Student: What surface of the target, a methyltransferase from Chloroflexota, does this 66-residue minibinder cover?

Target: MVQIQHELEEQINRVFAPEDEALRYALQASAEAGLPQINISPIEGKLLQFLALVSQARTILEIGTLGGYSGLWLARALPPDGRLITLEMNPQHASVARRVFEHAGVGERVEIRLGRALELLPALVDEGAGPFDLIFIDADKPPYPRYLDWALQLSHPGTIIVADNCLRDGRFIHEPVDEVTAGIVEYCRRITSDPRLFSLALNIDEGYRDGFTVTLVREG

Starting binder: MRVEDKYSEHRLQKMMYDYVGSEFYTQENFDKFVDYLNEHDIDIEDLLESITSDDLYDLMEELREQ

Here is the predicted structure of the unmutated complex.
């Protein structure tokens, strides 16, 4: 069972989400710089790209850059005059991500904002940077409900909000045991109970029994 | 039992990142955190169930400065 599951996931990634030289460069640059090896899988990245293409996204917000792997999948969906704004607290991670985006030829479409997300998000609102067509949330988990608050302020009807790590082996519906599960349980409760939001979940990180939530912002 | 015998490096990195994000992450700071857990015989899951993110931030800042 475990061997069969691993093989299928590898086949899916190989056939449907092959990594080209720029994506492999992103992984290598991250590893060489000592960044945590916790990037989304290739098929998760391909889904982000797919959603951005289907929605014809011109402006994308990412909360949590890390070394730029997911950002690269997102930035590749943008038209030449499109923009990805990606938020990163760690200067070393941001430096790696900058190199990744430049190497891949998408650097002019990507703006990396260095700082705490909960300080940068209000600043984006104040400067009128939104609304965004796609928002990807993949950072620390306790503040996920607060990230949702800001994402909704930076949204319009039709915005797609994607959040990683929302299933957590079924813990998204159980009594929370720590601040991480508390953040995720509240996030999932809100995206499934707010009448403006149309949400689904994908068990797309099957090896860790986890995955994405995908939320469409609707007209009220 | 040592933390690295019970948890993979990927698992430990993810548990730390999920809780406090990227602010304090370097390989050096991660190694200091693992050393701290082993020195005090702490199970990381027990720690995370009892600590606030503010207190974990304070711990990580203290370890960084050593």
């Amino acid at each position: 069972m475990v061997q069969i599951q691993h093989e299928l996931e590898e086949q899916i990634n190989r056939v449907f989400a092959p990594e080209d030289e720029a994506l492999r460069y992103a992984l290598q640059a991250s590893a060489e710089a000592g960044l945590p090896q916790i990037n989304i899988s290739p098929i998760e990245g391909k889904l982000l790209q797919f959603l951005a293409l289907v929605s014809q996204a011109r402006t994308i917000l990412e909360i949590g850059t890390l070394g730029g792997y997911s950002g690269l999948w997102l930035a590749r969906a943008l038209p030449p005059d499109g923009r990805l704004i990606t938020l990163e607290m760690n200067p070393q991670h941001a430096s790696v991500a900058r190199r990744v985006f430049e190497h891949a030829g998408v650097g002019e479409r990507v703006e990396i904002r260095l700082g705490r997300a909960l300080e940068l998000l209000p600043a984006l609102v104040d400067e009128g940077a939104g609304p965004f067509d796609l928002i990807f949330i993949d950072a620390d988990k306790p503040p996920y409900p607060r990230y949702l608050d800001w994402a909704l302020q930076l949204s319009h009807p039709g915005t797609i909000i994607v959040a990683d790590n929302c299933l957590r082996d079924g813990r998204f519906i159980h009594e929370p045991v720590d601040e991480v599960t508390a953040g995720i349980v509240e996030y999932c409760r809100r995206i499934t109970s707010d009448p403006r939001l149309f949400s689904l979940a994908l068990n797309i990180d099957e090896g860790y029994r986890d995955g994405f939530t995908v939320t469409l912002v609707r007209e009220g | 039992m040592r933390v690295e015998d019970k948890y993979s490096e990927h698992r430990l990195q993810k548990m730390m990142y999920d809780y406090v994000g990227s602010e304090f992450y370097t390989q050096e700071n991660f190694d200091k955190f693992v050393d701290y857990l082993n020195e005090h015989d702490i199970d990381i899951e027990d720690l995370l169930e009892s600590i606030t993110s503010d207190d974990l931030y304070d711990l990580m800042e203290e370890l960084r400065e050593q």

Tutor: Mostly loops, around the target's P36, I38, N90 and K141, plus a helical patch at E179 and V180. All structures and binding changes here come from a computational model, not from measurement.

Student: The first step edits the binder with H10→I, Y19→T and E39→D. How does it fare?

Tutor: Far worse than the start, by prediction. In the binder's first helix, H10 lies against the target's I38 and hydrogen-bonds to Y208, while Y19 rests on the target's D178 and V180. E39 has no lasting contact. The variant cannot be placed reliably, so no single edit takes the blame.

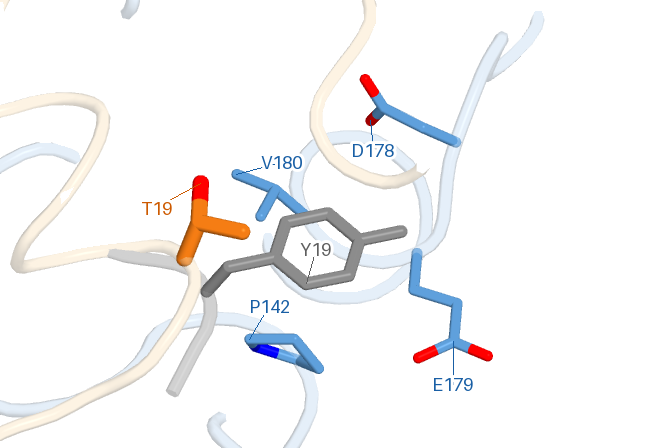
Y19→T near the target's P142, D178 and V180, with the old side chain gray, the new one orange and target residues blue. Dashes in these pictures mark polar contacts in a single prediction; the description keeps to bonds found in a majority of the models.

Student: Does H10→W raise, lower or preserve binding?

Tutor: It lowers predicted binding sharply. Tryptophan only grazes the target's I38 and loses Y208, and the binder's Q13 loses its hydrogen bond to the target's Q37 backbone. The double ring is probably too bulky here.

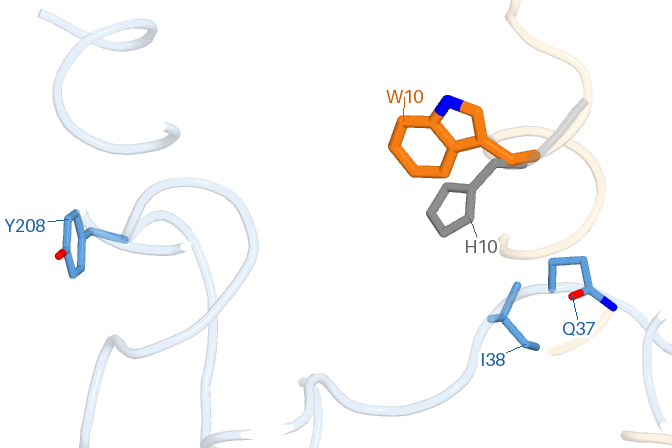
H10→W beside the target's Q37, I38 and Y208.

Student: Does Q13→M make the binder more or less effective?

Tutor: Less effective, in the model. Methionine still leans on the target's P36, but lacks the amide that bonds to the Q37 backbone, which may explain the drop.

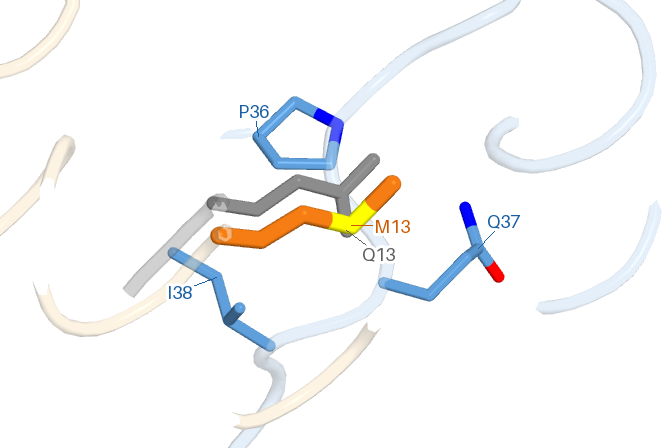
Q13→M beside the target's P36, Q37 and I38.

Student: Quick check on Q27→P: gain, loss or wash?

Tutor: A predicted gain, making this the current lead. In the second helix, glutamine only brushes the target's G34, whereas proline settles against it. A compact, rigid ring plausibly suits the exposed backbone of a glycine. Elsewhere, the binder's Y17 gains a hydrogen bond to the target's D138 backbone, while H10 loses its bond to the target's Y208.

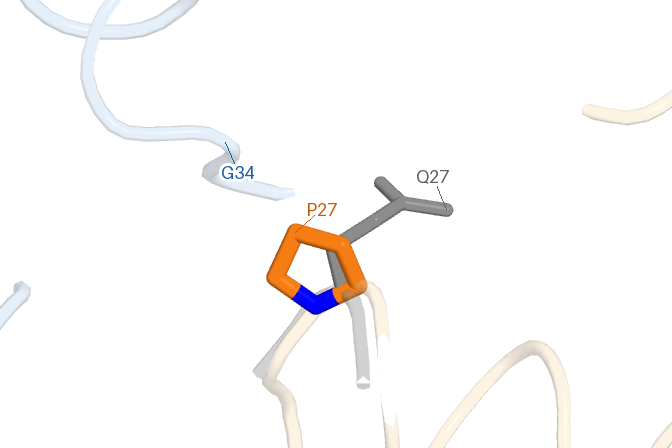
Q27→P beside the target's G34.

Student: How do H10→Y, P27→Q and Y57→K fare against the current lead?

Tutor: Far worse, the model says. Tyrosine at 10 still meets the target's I38 and Y208, but glutamine gives up G34, and lysine loses the tyrosine's packing and hydrogen bond with the target's R116. The binder's Y17 also trades the target's D138 and A139 for P36. Undoing the proline probably contributes, though the edits cannot be separated.

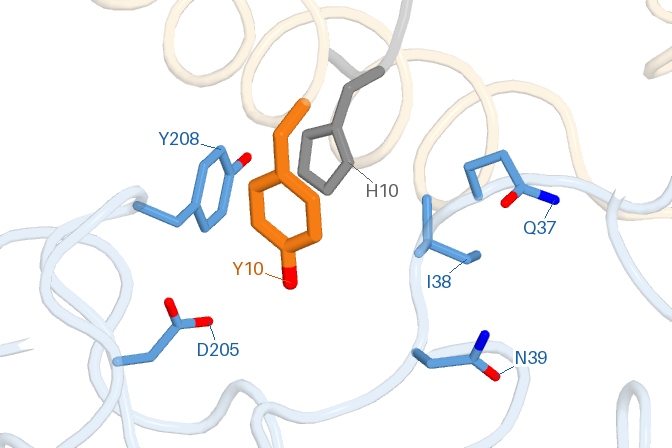
H10→Y among the target's Q37, I38 and Y208.

Student: Do M1→S, V20→I and Y25→L raise, lower or preserve binding?

Tutor: They raise predicted binding, and all three join P27 in the current lead. In the loop after the first helix, leucine keeps tyrosine's contact with the target's P36, and the backbone hydrogen bond moves from the target's N90 to H93. Position 20 still skims the target's D140, and position 1 stays clear. No edit earns sole credit. The binder's Q13 loses its bond to the target's Q37, so that bond seems dispensable here.

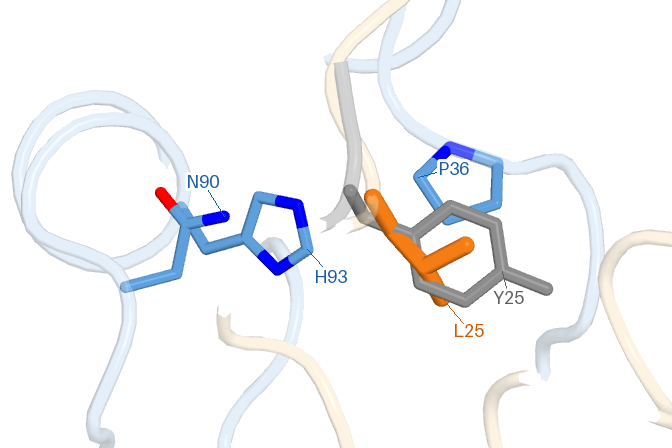
Y25→L beside the target's P36, N90 and H93.

Student: With Y19→N, S50→T and I51→T, is the binder more or less effective?

Tutor: About equally effective, as computed. Y19 now packs against and hydrogen-bonds to the target's D178; the shorter asparagine keeps only the V180 contact. Positions 50 and 51 stay off the interface, while the binder's Y57 gains contact with the target's R116.

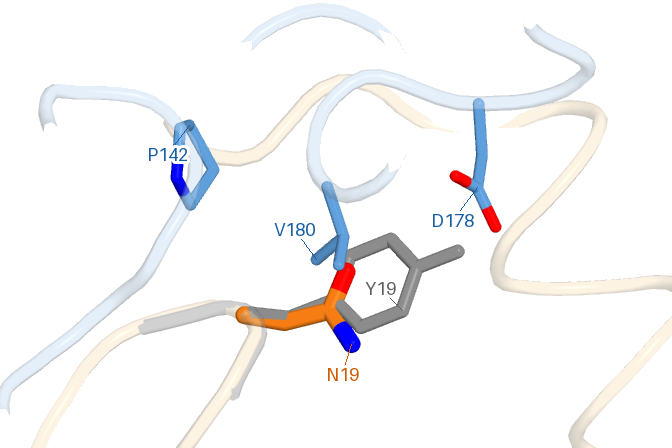
Y19→N near the target's P142, D178 and V180.

Student: And Y19→N alone: gain, loss or wash?

Tutor: A predicted loss. Asparagine again holds the target's V180 and lets go of D178. This suggests that the accompanying edits in the previous step offset a cost.

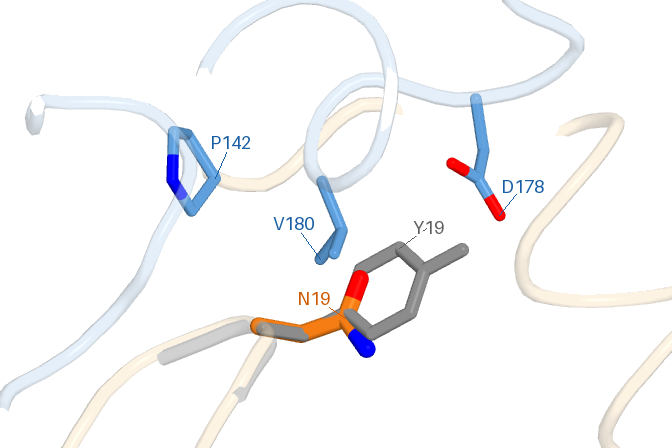
Y19→N alone, with the target's P142, D178 and V180.

Student: How does the variant with M15→F, E39→D and L48→M fare?

Tutor: About equally, by prediction. Only L48 has even a faint contact, with the target's D178, and methionine drops it. The binder's L25 gains a backbone bond to the target's N90, while H10 leaves the target's I38. The binder's K14 loses its bond to the target's N165 but escapes the like charge of K141. These shifts may cancel.

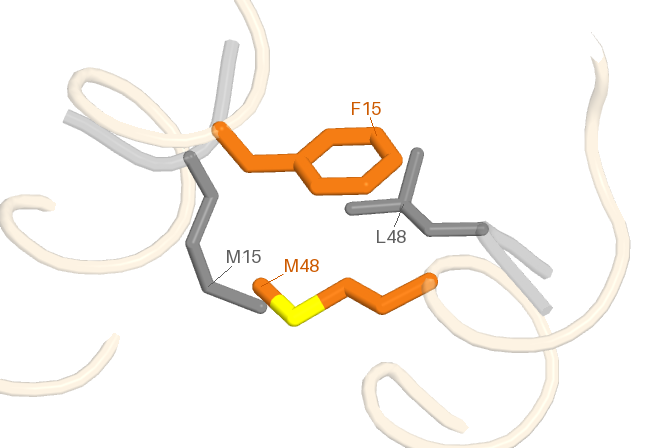
L48→M and M15→F, with the old binder laid onto the new pose and no target residue close enough to draw.

Student: What do E4→D, Y19→N and H40→N do to binding?

Tutor: They lower it, in the model. Positions 4 and 40 have no stable contact before or after, and asparagine at 19 again forfeits the target's D178. The binder's Y57 meets the target's R116 here too, so that contact apparently cannot ensure compensation.

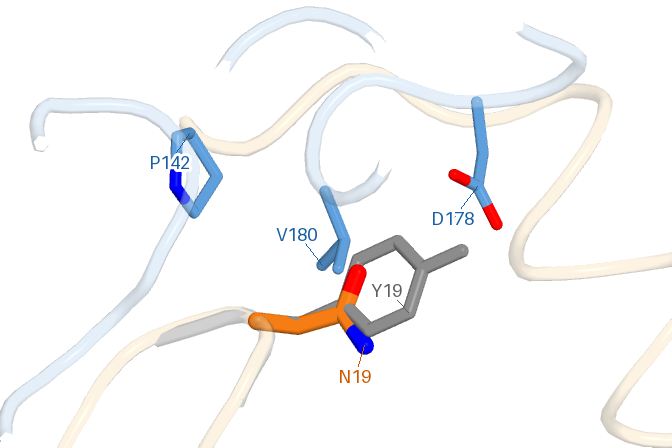
Y19→N beside the target's P142, D178 and V180.

Student: Does L25→F change how effectively the binder binds?

Tutor: Yes, it is predicted to be less effective. Phenylalanine keeps the target's P36 and H93 and adds a backbone bond to N90, and the binder's Q13 regains its bond to the target's Q37. However, Y17 loses its bond to the target's D138. The larger ring may shift the binder, and extra hydrogen bonds need not mean a better fit.

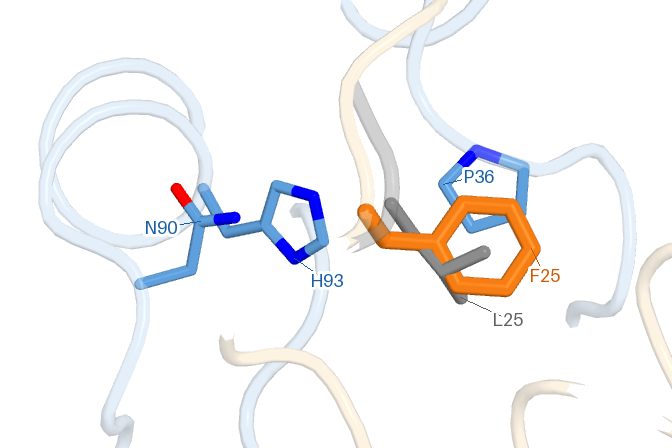
L25→F beside the target's P36, N90 and H93.

Student: Is K14→I a gain, a loss or a wash?

Tutor: A computed loss. Both side chains reach from the first helix to the target's I38, but isoleucine cannot hydrogen-bond to N165. Lysine's polar tip seems worth having, despite the positive charge of the target's K141 nearby.

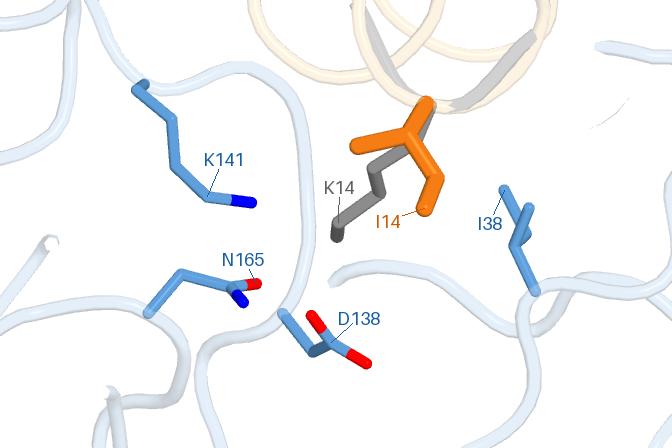
K14→I among the target's I38, D138, K141 and N165.

Student: How do M16→I, Y19→N and E39→D fare?

Tutor: About level with the current lead, by prediction. Positions 16 and 39 do not engage the target, and asparagine retains only the target's V180. The binder's D18 now also touches that valine, perhaps making up for the missing tyrosine.

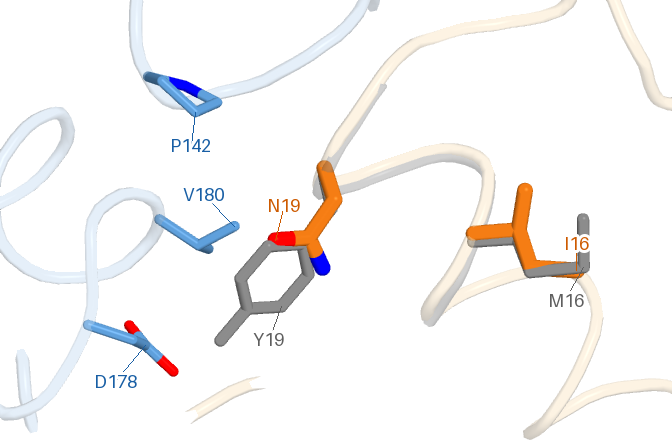
Y19→N and M16→I, with the target's P142, D178 and V180.

Student: Do Y17→K, L48→M and S53→L raise, lower or preserve binding?

Tutor: They lower predicted binding greatly, leaving no trustworthy pose. Y17 normally nestles against the target's I38, D138 and A139, and S53, in the fourth helix, hydrogen-bonds to the target's E179. Lysine replaces a broad ring with a flexible, charged chain, and leucine has no hydroxyl. Either could be responsible; L48→M seems less likely, being tolerated in an earlier combination.

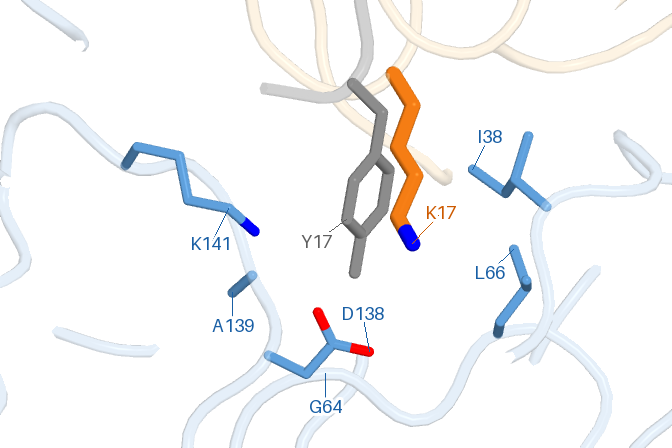
Y17→K laid onto the earlier design's pose, near the target's I38, D138 and A139.

Student: Does L37→I leave the binder more or less effective?

Tutor: About equally effective, in the model. Neither side chain at this second-helix position makes lasting contact with the target, and the two are similarly sized and hydrophobic.

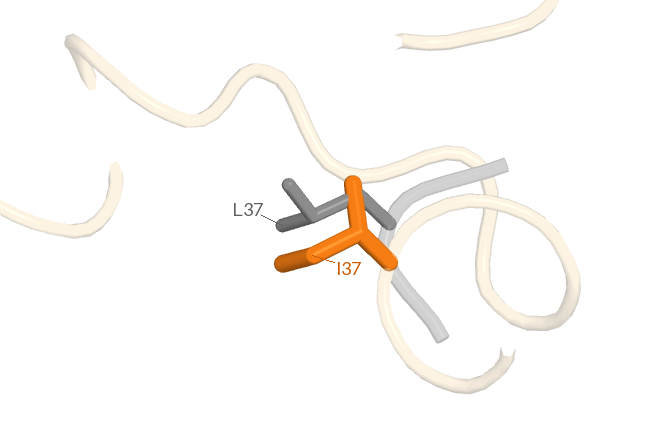
L37→I, with no target residue close enough to draw.

Student: Y19→S, L48→M and S50→T: gain, loss or wash?

Tutor: A predicted wash. Serine loses the target's D178 and merely brushes D140, P142 and V180. Neither M48 nor T50 holds the target, and the binder's D54 approaches the like charge of the target's E179. The contacts do not explain why this is tolerated.

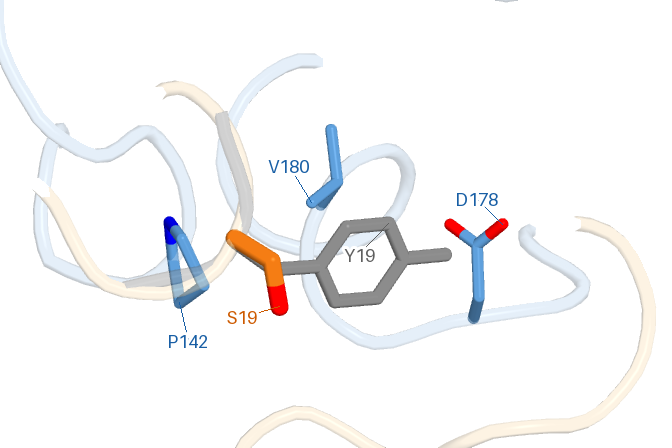
Y19→S near the target's P142, D178 and V180.

Student: How does Y19→R fare?

Tutor: About equally, as modelled. Arginine gives up the target's D178, but its long chain still covers V180 and its charged tip forms a salt bridge with E179. The binder's D18 also meets the target's V180. It looks like an even trade on this acidic patch.

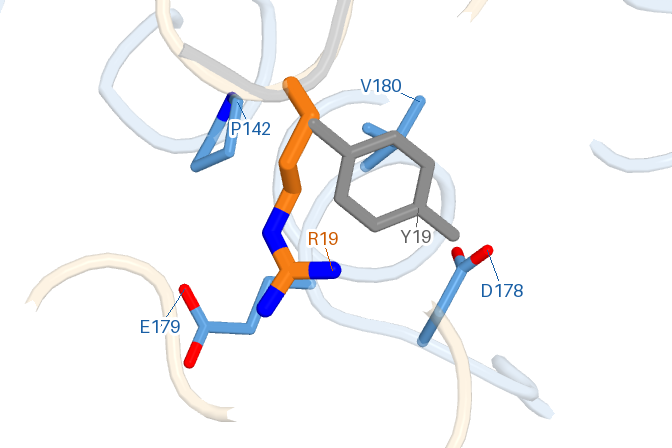
Y19→R near the target's D178, E179 and V180.

Student: Do S1→Q, M15→F and Y19→T raise, lower or preserve binding?

Tutor: They lower predicted binding. Positions 1 and 15 remain off the interface, while threonine loses the target's D178 and only skims D140, P142 and V180. The binder's H10 also leaves the target's I38, though L25 gains a backbone bond to the target's N90. Since serine makes similar contacts without a drop, position 19 may not be the whole cause.

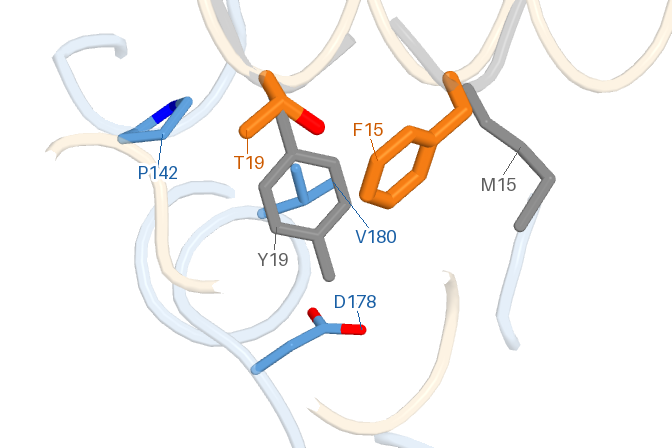
Y19→T and M15→F, with the target's P142, D178 and V180.

Student: Which design comes out best overall?

Tutor: The one carrying M1→S, V20→I, Y25→L and Q27→P. It is predicted to bind far better than the start, with a confidently modelled interface.

Its sequence: SRVEDKYSEHRLQKMMYDYIGSEFLTPENFDKFVDYLNEHDIDIEDLLESITSDDLYDLMEELREQ

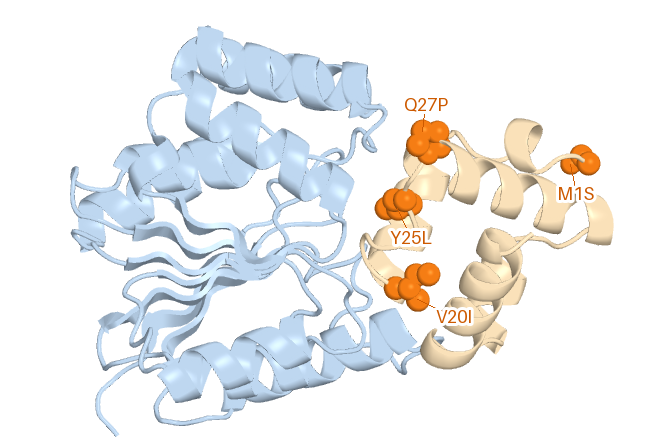
The whole final complex, with the target pale blue, the binder pale orange and side chains that differ from the start as orange spheres.

Student: So what does this target want from a binder?

Tutor: The predictions favor a first helix that combines packing with polar bonds: histidine at 10 against the target's Q37 and I38, glutamine at 13 on its P36, lysine at 14 reaching its N165, and tyrosine at 17 bonded to its D138 backbone. Position 19 suits tyrosine or arginine, both long enough to cover the target's V180 and reach an acidic neighbor.

Beyond that helix, they favor leucine over phenylalanine at 25, and proline at 27 against the target's G34. The binder's S53 bonds to the target's E179, though, like Y17, it is never edited alone. The binder's D18 forms salt bridges with the target's K141 and R168, and S22 and E23 meet the target's E88 and M89, but no step tests them.

The predictions argue against tryptophan at 10, methionine at 13, isoleucine at 14, and replacing Y17 and S53 together. Short polar side chains at 19 at best break even, and edits away from the interface show no benefit of their own.